Q: The target is a Lysobacter protein of the "ATP-binding sugar transporter from pro-phage" family: MTSPFENMDDVLFETLGVVARIERDGGHTVRSLIMVRDGVERLGEFQQVIGRARHVVARNSEWVFRRGDEVTLDGRTQSVETLVRDDGLINEAILHG

The starting antibody Fv, numbered sequentially along each chain, is: VH: QVQLLESGAVLARPGTSVKISCKASGFNIARYAIHWVKQRPGQGLEWIGGNLPLLGITMYDPKFQGRVTITADTSTSTVFMELSSLRSEDTAVYYCARFGPVDPNYWGQGTLVTVSS VL: DIQMTQSPSSLSASVGDRVTITCKASQDTLTVYSWYQQKPEKAPKSLIYYFEKLDDGVPSRFSGSGSGTDYTLTISSLQPEDFATYYCLQQSGLLGTFGGGTKVEIK

This is the structural model for those sequences.
Amino acid sequence: MTSPFENMDDVLFETLGVVARIERDGGHTVRSLIMVRDGVERLGEFQQVIGRARHVVARNSEWVFRRGDEVTLDGRTQSVETLVRDDGLINEAILHG
Amino acid sequence: QVQLLESGAVLARPGTSVKISCKASGFNIARYAIHWVKQRPGQGLEWIGGNLPLLGITMYDPKFQGRVTITADTSTSTVFMELSSLRSEDTAVYYCARFGPVDPNYWGQGTLVTVSS
Amino acid sequence: DIQMTQSPSSLSASVGDRVTITCKASQDTLTVYSWYQQKPEKAPKSLIYYFEKLDDGVPSRFSGSGSGTDYTLTISSLQPEDFATYYCLQQSGLLGTFGGGTKVEIK
């Protein structure tokens, strides 16, 4: 049960999100409305940019990313490298491939 | 029960403006995008634009950019569309609609705007 | 720029026929599709939202399917009340694009 004020994330994802197809361990492909952040800087120990990656963000109620998940966006499939944030409501992962 | 009720038909002269209202009941308009759709006589549906008050976002089809303004008054649960510099090709029925990507969709009854040449 | 092609633009069919209407996008934008029915001088009526989910009160003879750039609306056994024009809608965020429509006429 959510109040109108507690569902801010639902409004964000359902309005600004994109549909991704996600597959785990060769299982069934599911659709989820996710956020995509391209060109996210990766910082080294001295705060220098060491690379750029695509991040994907999902609501925990829809999908919690795990290393090896295959995420298809715009006809391109990439794998989850690692989970970088999970606050219990949303989670964010780095894609590679 | 979700309901969208539009203002009455309008007869306007070329070069003037029209402002149509869409009063919502049964849901919080701040949390849902309300869209406007044009349909000329005998023609198909044409998306004009949409507004989501909670996020402060409004988007327009490029064909209407600069002539259309969509606004919302959440205190009265009403969305407005204003179309300026009216032309004869603006004669059409204008619908407001709630299009949710994951929710059922609802339509207003339509507002006929007639632009006399 | 996303182009939408809805086909056919019109068709004639008999009661009981299986009718298929296709909506094709010029590229896969990973967007949401919905379908609407409109009868003359009436507001559109929602049929299908979120790719394949039936709206309230819509008969089960209607179904939506598809993936990538190709999405279809199917009427498994056409009924006399299904004489109407049908539209698909593609949504990406707040942006929307309607297909050109398909007029279904009964022979």

A: All structures and binding effects here are computed predictions, not measurements.

Q: Light-chain Gly93 grazes target Thr15. What is your verdict on G93I?

A: Strongly unfavourable; predicted binding falls far, so Gly93 stays. No reliable pose emerges, perhaps because a branched hydrophobic side chain fits poorly here.

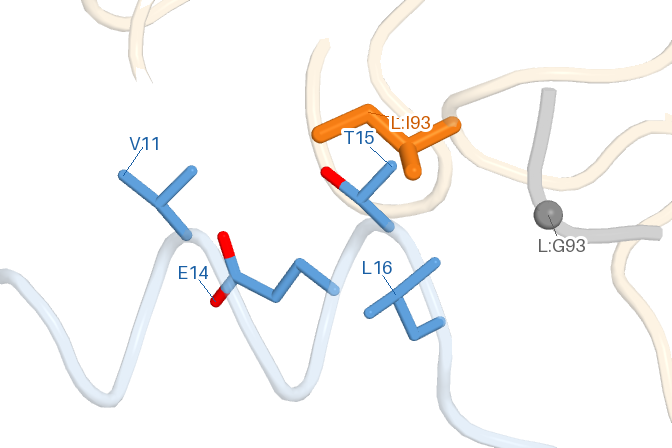
Light-chain G93I is overlaid on the earlier pose near Thr15, with the old side chain gray, the new orange and target residues blue. Here and below, any dashes link polar atoms that lie close in one sampled model; the description keeps to bonds found in a majority of the models.

Q: Heavy-chain Val102 rests against target Glu14. Would V102K destabilise the complex?

A: No, it is likely stabilised, making this the best design so far. Lys102 packs against target Leu33 and forms a salt bridge with Glu62, probably outweighing repulsion from nearby Arg59. Light-chain Asp28 also gains a salt bridge to target Arg21.

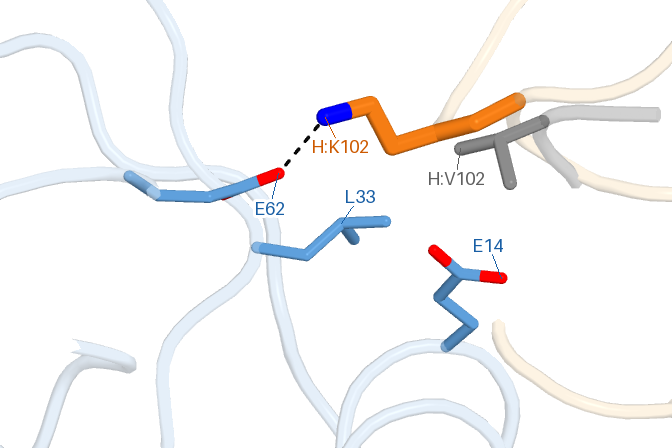
Heavy-chain V102K is shown with target Glu14, Leu33 and Glu62.

Q: Heavy-chain Leu52 contacts target Val11 and Thr15. Is L52Y favourable?

A: No, it is predicted to be far worse and is dropped. The pose becomes uncertain; the ring may be too bulky against the target helix.

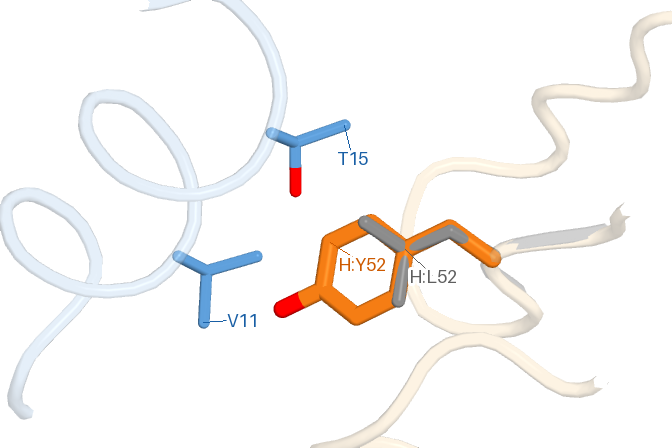
Heavy-chain L52Y is overlaid on the earlier pose beside target Val11 and Thr15.

Q: Light-chain Tyr50 skims target Arg31, Ser32 and Leu33. How do you judge Y50R?

A: Unfavourable; predicted binding drops, so Tyr50 stays. Arg50 pairs with target Glu14 and Glu62 but sits near Arg59, while heavy-chain Arg31 and Leu54 lose target Val11. The new salt bridges may cost helix packing.

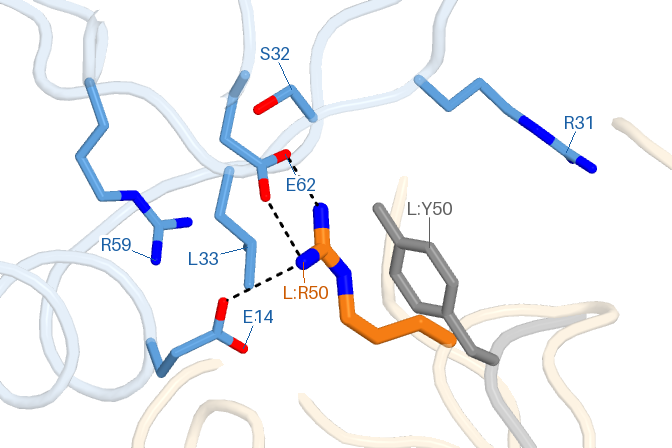
Light-chain Y50R is shown with target Glu14, Arg59 and Glu62.

Q: Heavy-chain Arg31 hydrogen-bonds to the backbone of target Glu6 and Asn7 and touches Val11; heavy-chain Leu54 contacts target Met8 and Val11. Would R31H with L54Y destabilise the complex?

A: Yes, it is likely destabilised, and neither is kept. His31 only brushes Val11, Tyr54 retains leucine's partners, and heavy-chain Leu55 loses Val11. The hold on the helix seems looser, though either mutation could be responsible.

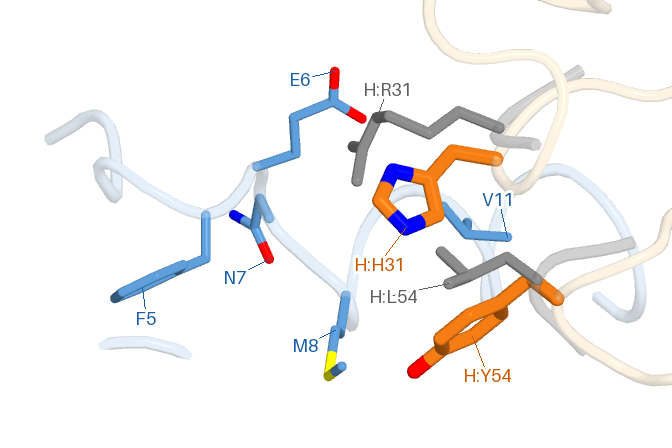
Heavy-chain R31H and L54Y are shown with target Glu6, Asn7, Met8 and Val11.

Q: Light-chain Phe51 lies against target Val19 and Arg31. Does F51E help?

A: No, predicted binding weakens, so Phe51 remains. Glu51 keeps Val19 and pairs with target Arg21, but light-chain Asp28 loses that partner. Trading one salt bridge for another probably cannot repay the lost aromatic packing.

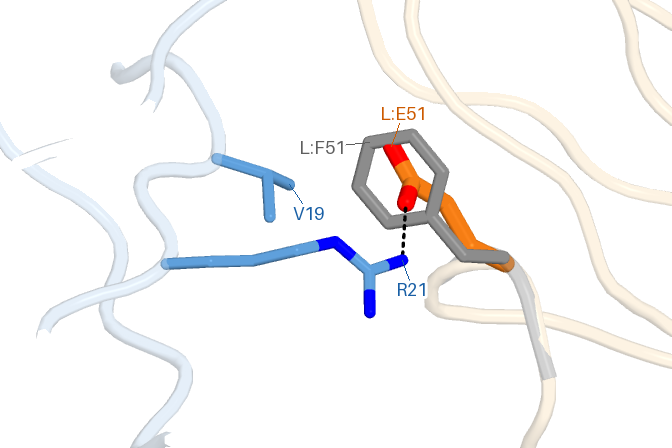
Light-chain F51E is shown near target Val19 and Arg21, with the old binder overlaid on the new pose.

Q: Light-chain Asp28 has that salt bridge to target Arg21. What about D28F?

A: Unfavourable; expected binding goes down, and Asp28 stays. Phe28 lies against target Asp74 and Gly75, which apparently cannot replace the charge pair. Heavy-chain contacts with target Val11 also thin out.

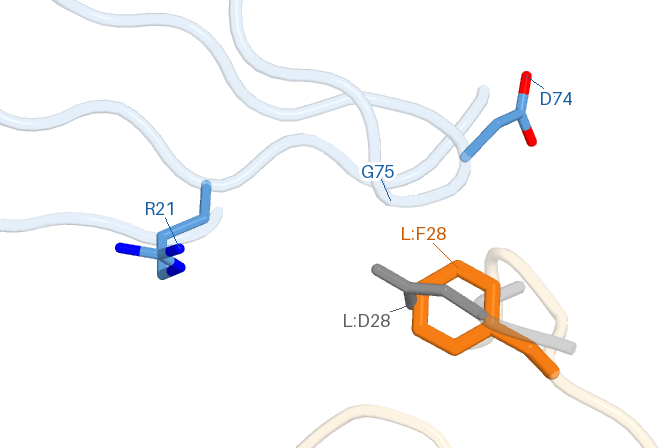
Light-chain D28F is shown with target Arg21, Asp74 and Gly75.

Q: Back to heavy-chain Arg31, against target Glu6, Asn7 and Val11. Would R31I destabilise the complex?

A: No, stability likely stays about the same, and arginine is retained. Ile31 packs against Asn7 and Val11, suggesting that nonpolar contact can substitute for the hydrogen bonds.

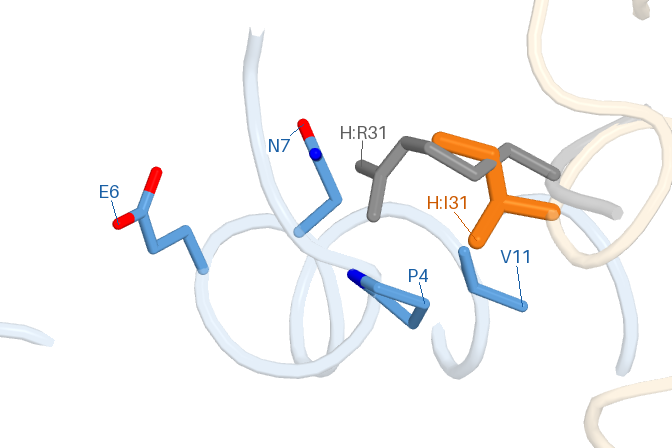
Heavy-chain R31I is shown with target Glu6, Asn7 and Val11.

Q: Is G93E favourable at light-chain Gly93, which just reaches target Thr15?

A: It is predicted to be neutral and is not adopted. Glu93 packs against Thr15, though light-chain Asp28 loses its salt bridge. Glutamate may fit better than isoleucine because it does not branch near the backbone.

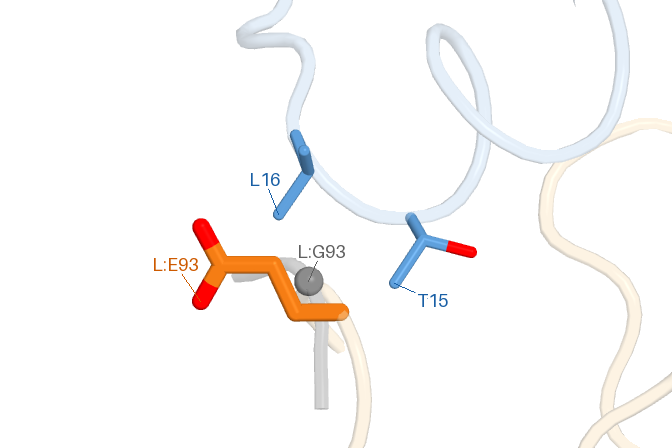
Light-chain G93E is shown with target Thr15 and Leu16.

Q: What is your verdict on D28Q, replacing light-chain Asp28 opposite target Arg21?

A: Unfavourable; predicted binding declines, so it is discarded. Gln28 finds no lasting contact, suggesting that polarity without charge is insufficient.

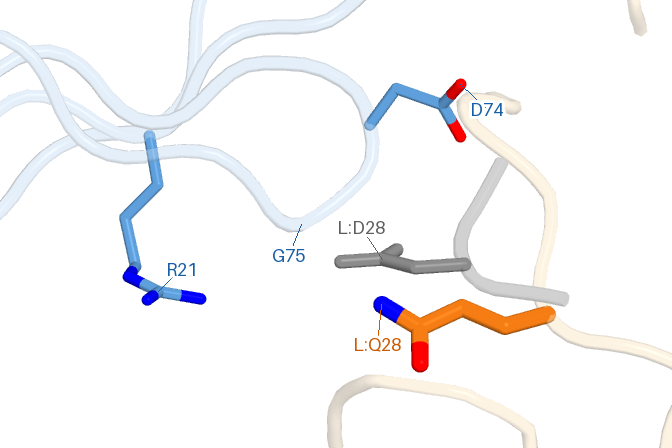
Light-chain D28Q is shown with target Arg21, Asp74 and Gly75.

Q: Heavy-chain Leu54 covers target Met8 and Val11, and light-chain Asp28 pairs with target Arg21. Would heavy-chain L54N with light-chain D28T destabilise the complex?

A: Yes, probably, so both are dropped. Neither new residue holds steady contact with the target. Hydrophobic packing and a salt bridge vanish together, and their costs cannot be separated.

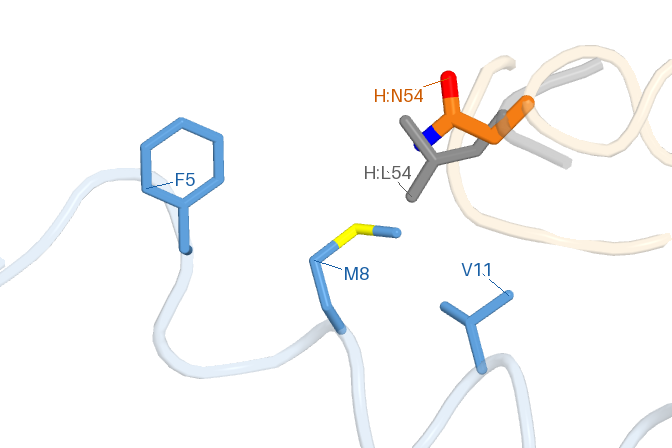
Heavy-chain L54N is shown with target Phe5, Met8 and Val11.

Q: Heavy-chain Leu52 touches target Val11 and Thr15. Light-chain Leu30 contacts target Val18, Leu73 and Asp74 and shares a backbone hydrogen bond with Val19. Is heavy-chain L52I with light-chain L30S favourable?

A: Yes, predicted binding improves, and both join Lys102 in the best design so far. Ile52 keeps the same partners. Ser30 preserves the backbone bond and adds hydrogen bonds to Val19 and Asp74. A small hydroxyl plausibly suits this strand edge and loop, but this round isolates neither mutation.

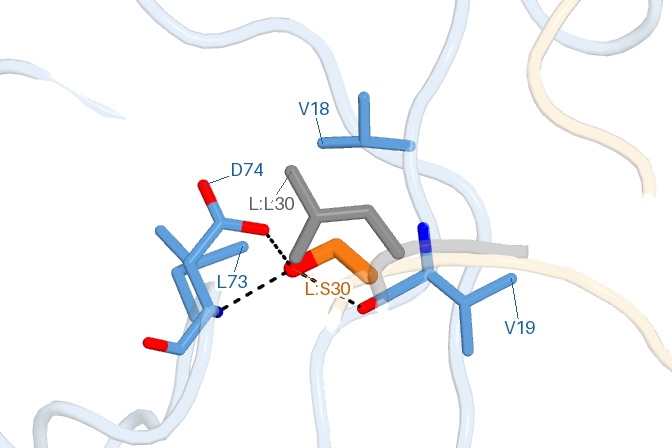
Light-chain L30S is shown with target Val18, Val19, Leu73 and Asp74.

Q: Heavy-chain Pro101 sits against target Glu14 and Leu33. How do you rate P101L?

A: Favourable; predicted binding rises, giving a new best design so far. Leu101 extends the packing to target Thr15 and Gly17 and forms a backbone hydrogen bond with Glu14. Leucine has the backbone NH that proline lacks, and both features probably help at the helix's end.

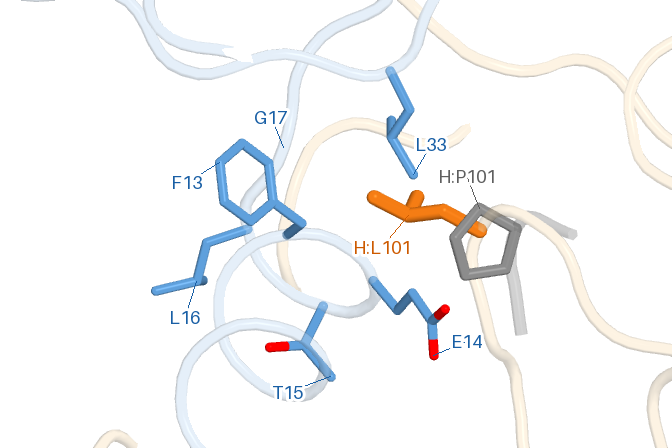
Heavy-chain P101L is shown with target Glu14, Thr15, Gly17 and Leu33.

Q: Heavy-chain Asp103 lies near the like-charged target Glu14, and light-chain Lys53 has no stable contact. Would heavy-chain D103S with light-chain K53R destabilise the complex?

A: No, stability is likely about unchanged, and neither is carried forward. Ser103 grazes Glu14 and Arg53 remains unengaged, so the repulsion may have cost little.

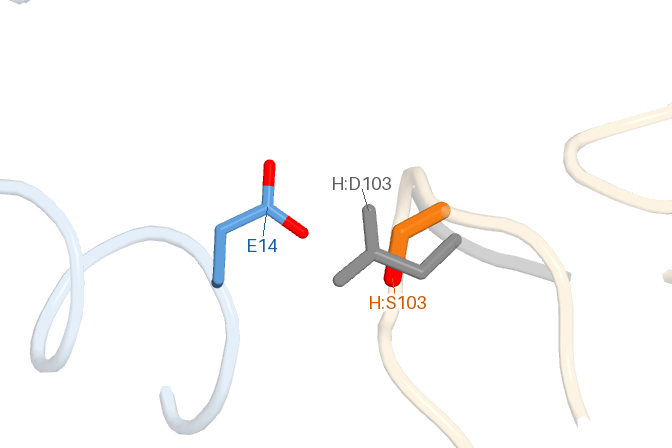
Heavy-chain D103S is shown with target Glu14.

Q: Light-chain Gly93 now brushes target Thr15 and Leu16. Is G93Q favourable?

A: The prediction is neutral, so glycine stays. Gln93 hydrogen-bonds to the backbone of Leu16 and packs against it and target Val18. Heavy-chain Leu101 loses its backbone bond, possibly cancelling the gain.

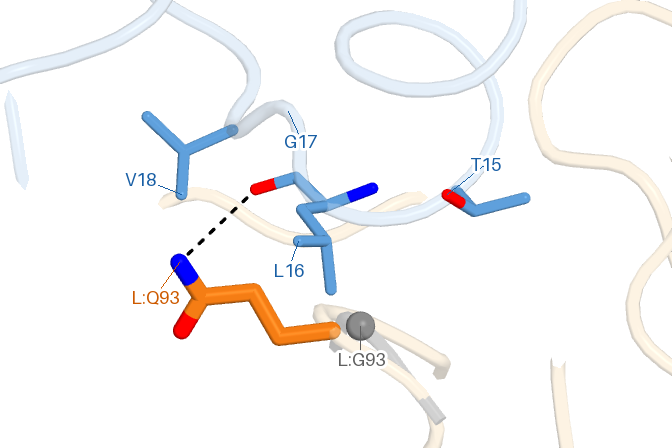
Light-chain G93Q is shown with target Thr15, Leu16 and Val18.

Q: Which design is best overall?

A: The one combining heavy-chain L52I, P101L and V102K with light-chain L30S, predicted to bind far better than the start: VH: QVQLLESGAVLARPGTSVKISCKASGFNIARYAIHWVKQRPGQGLEWIGGNIPLLGITMYDPKFQGRVTITADTSTSTVFMELSSLRSEDTAVYYCARFGLKDPNYWGQGTLVTVSS VL: DIQMTQSPSSLSASVGDRVTITCKASQDTSTVYSWYQQKPEKAPKSLIYYFEKLDDGVPSRFSGSGSGTDYTLTISSLQPEDFATYYCLQQSGLLGTFGGGTKVEIK

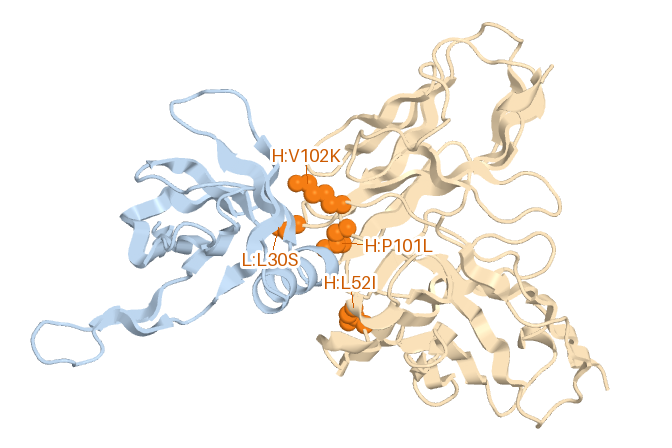
The final complex shows the target in pale blue, the binder in pale orange and the changed side chains as orange spheres.

Q: What does this target want from a binder?

A: The predictions favour aliphatic side chains at heavy-chain 52, 54 and 55, covering the target helix from Met8 to Leu16. At the helix's end they favour leucine at heavy-chain 101, with lysine at 102 reaching target Glu62.

On the light chain, they favour aspartate at 28 for target Arg21 and phenylalanine at 51 against target Val19 and Arg31. Ser30, introduced only alongside heavy-chain Ile52, hydrogen-bonds to target Val19 and Asp74. Light-chain Glu52 pairs with target Arg31 but was never varied.

Heavy-chain 31 tolerates isoleucine, and light-chain 93 glutamate or glutamine. The predictions argue most strongly against tyrosine at heavy-chain 52 and isoleucine at light-chain 93. They also disfavour removing the charge at light-chain 28, or adding salt bridges at light-chain 50 or 51 at the expense of existing packing.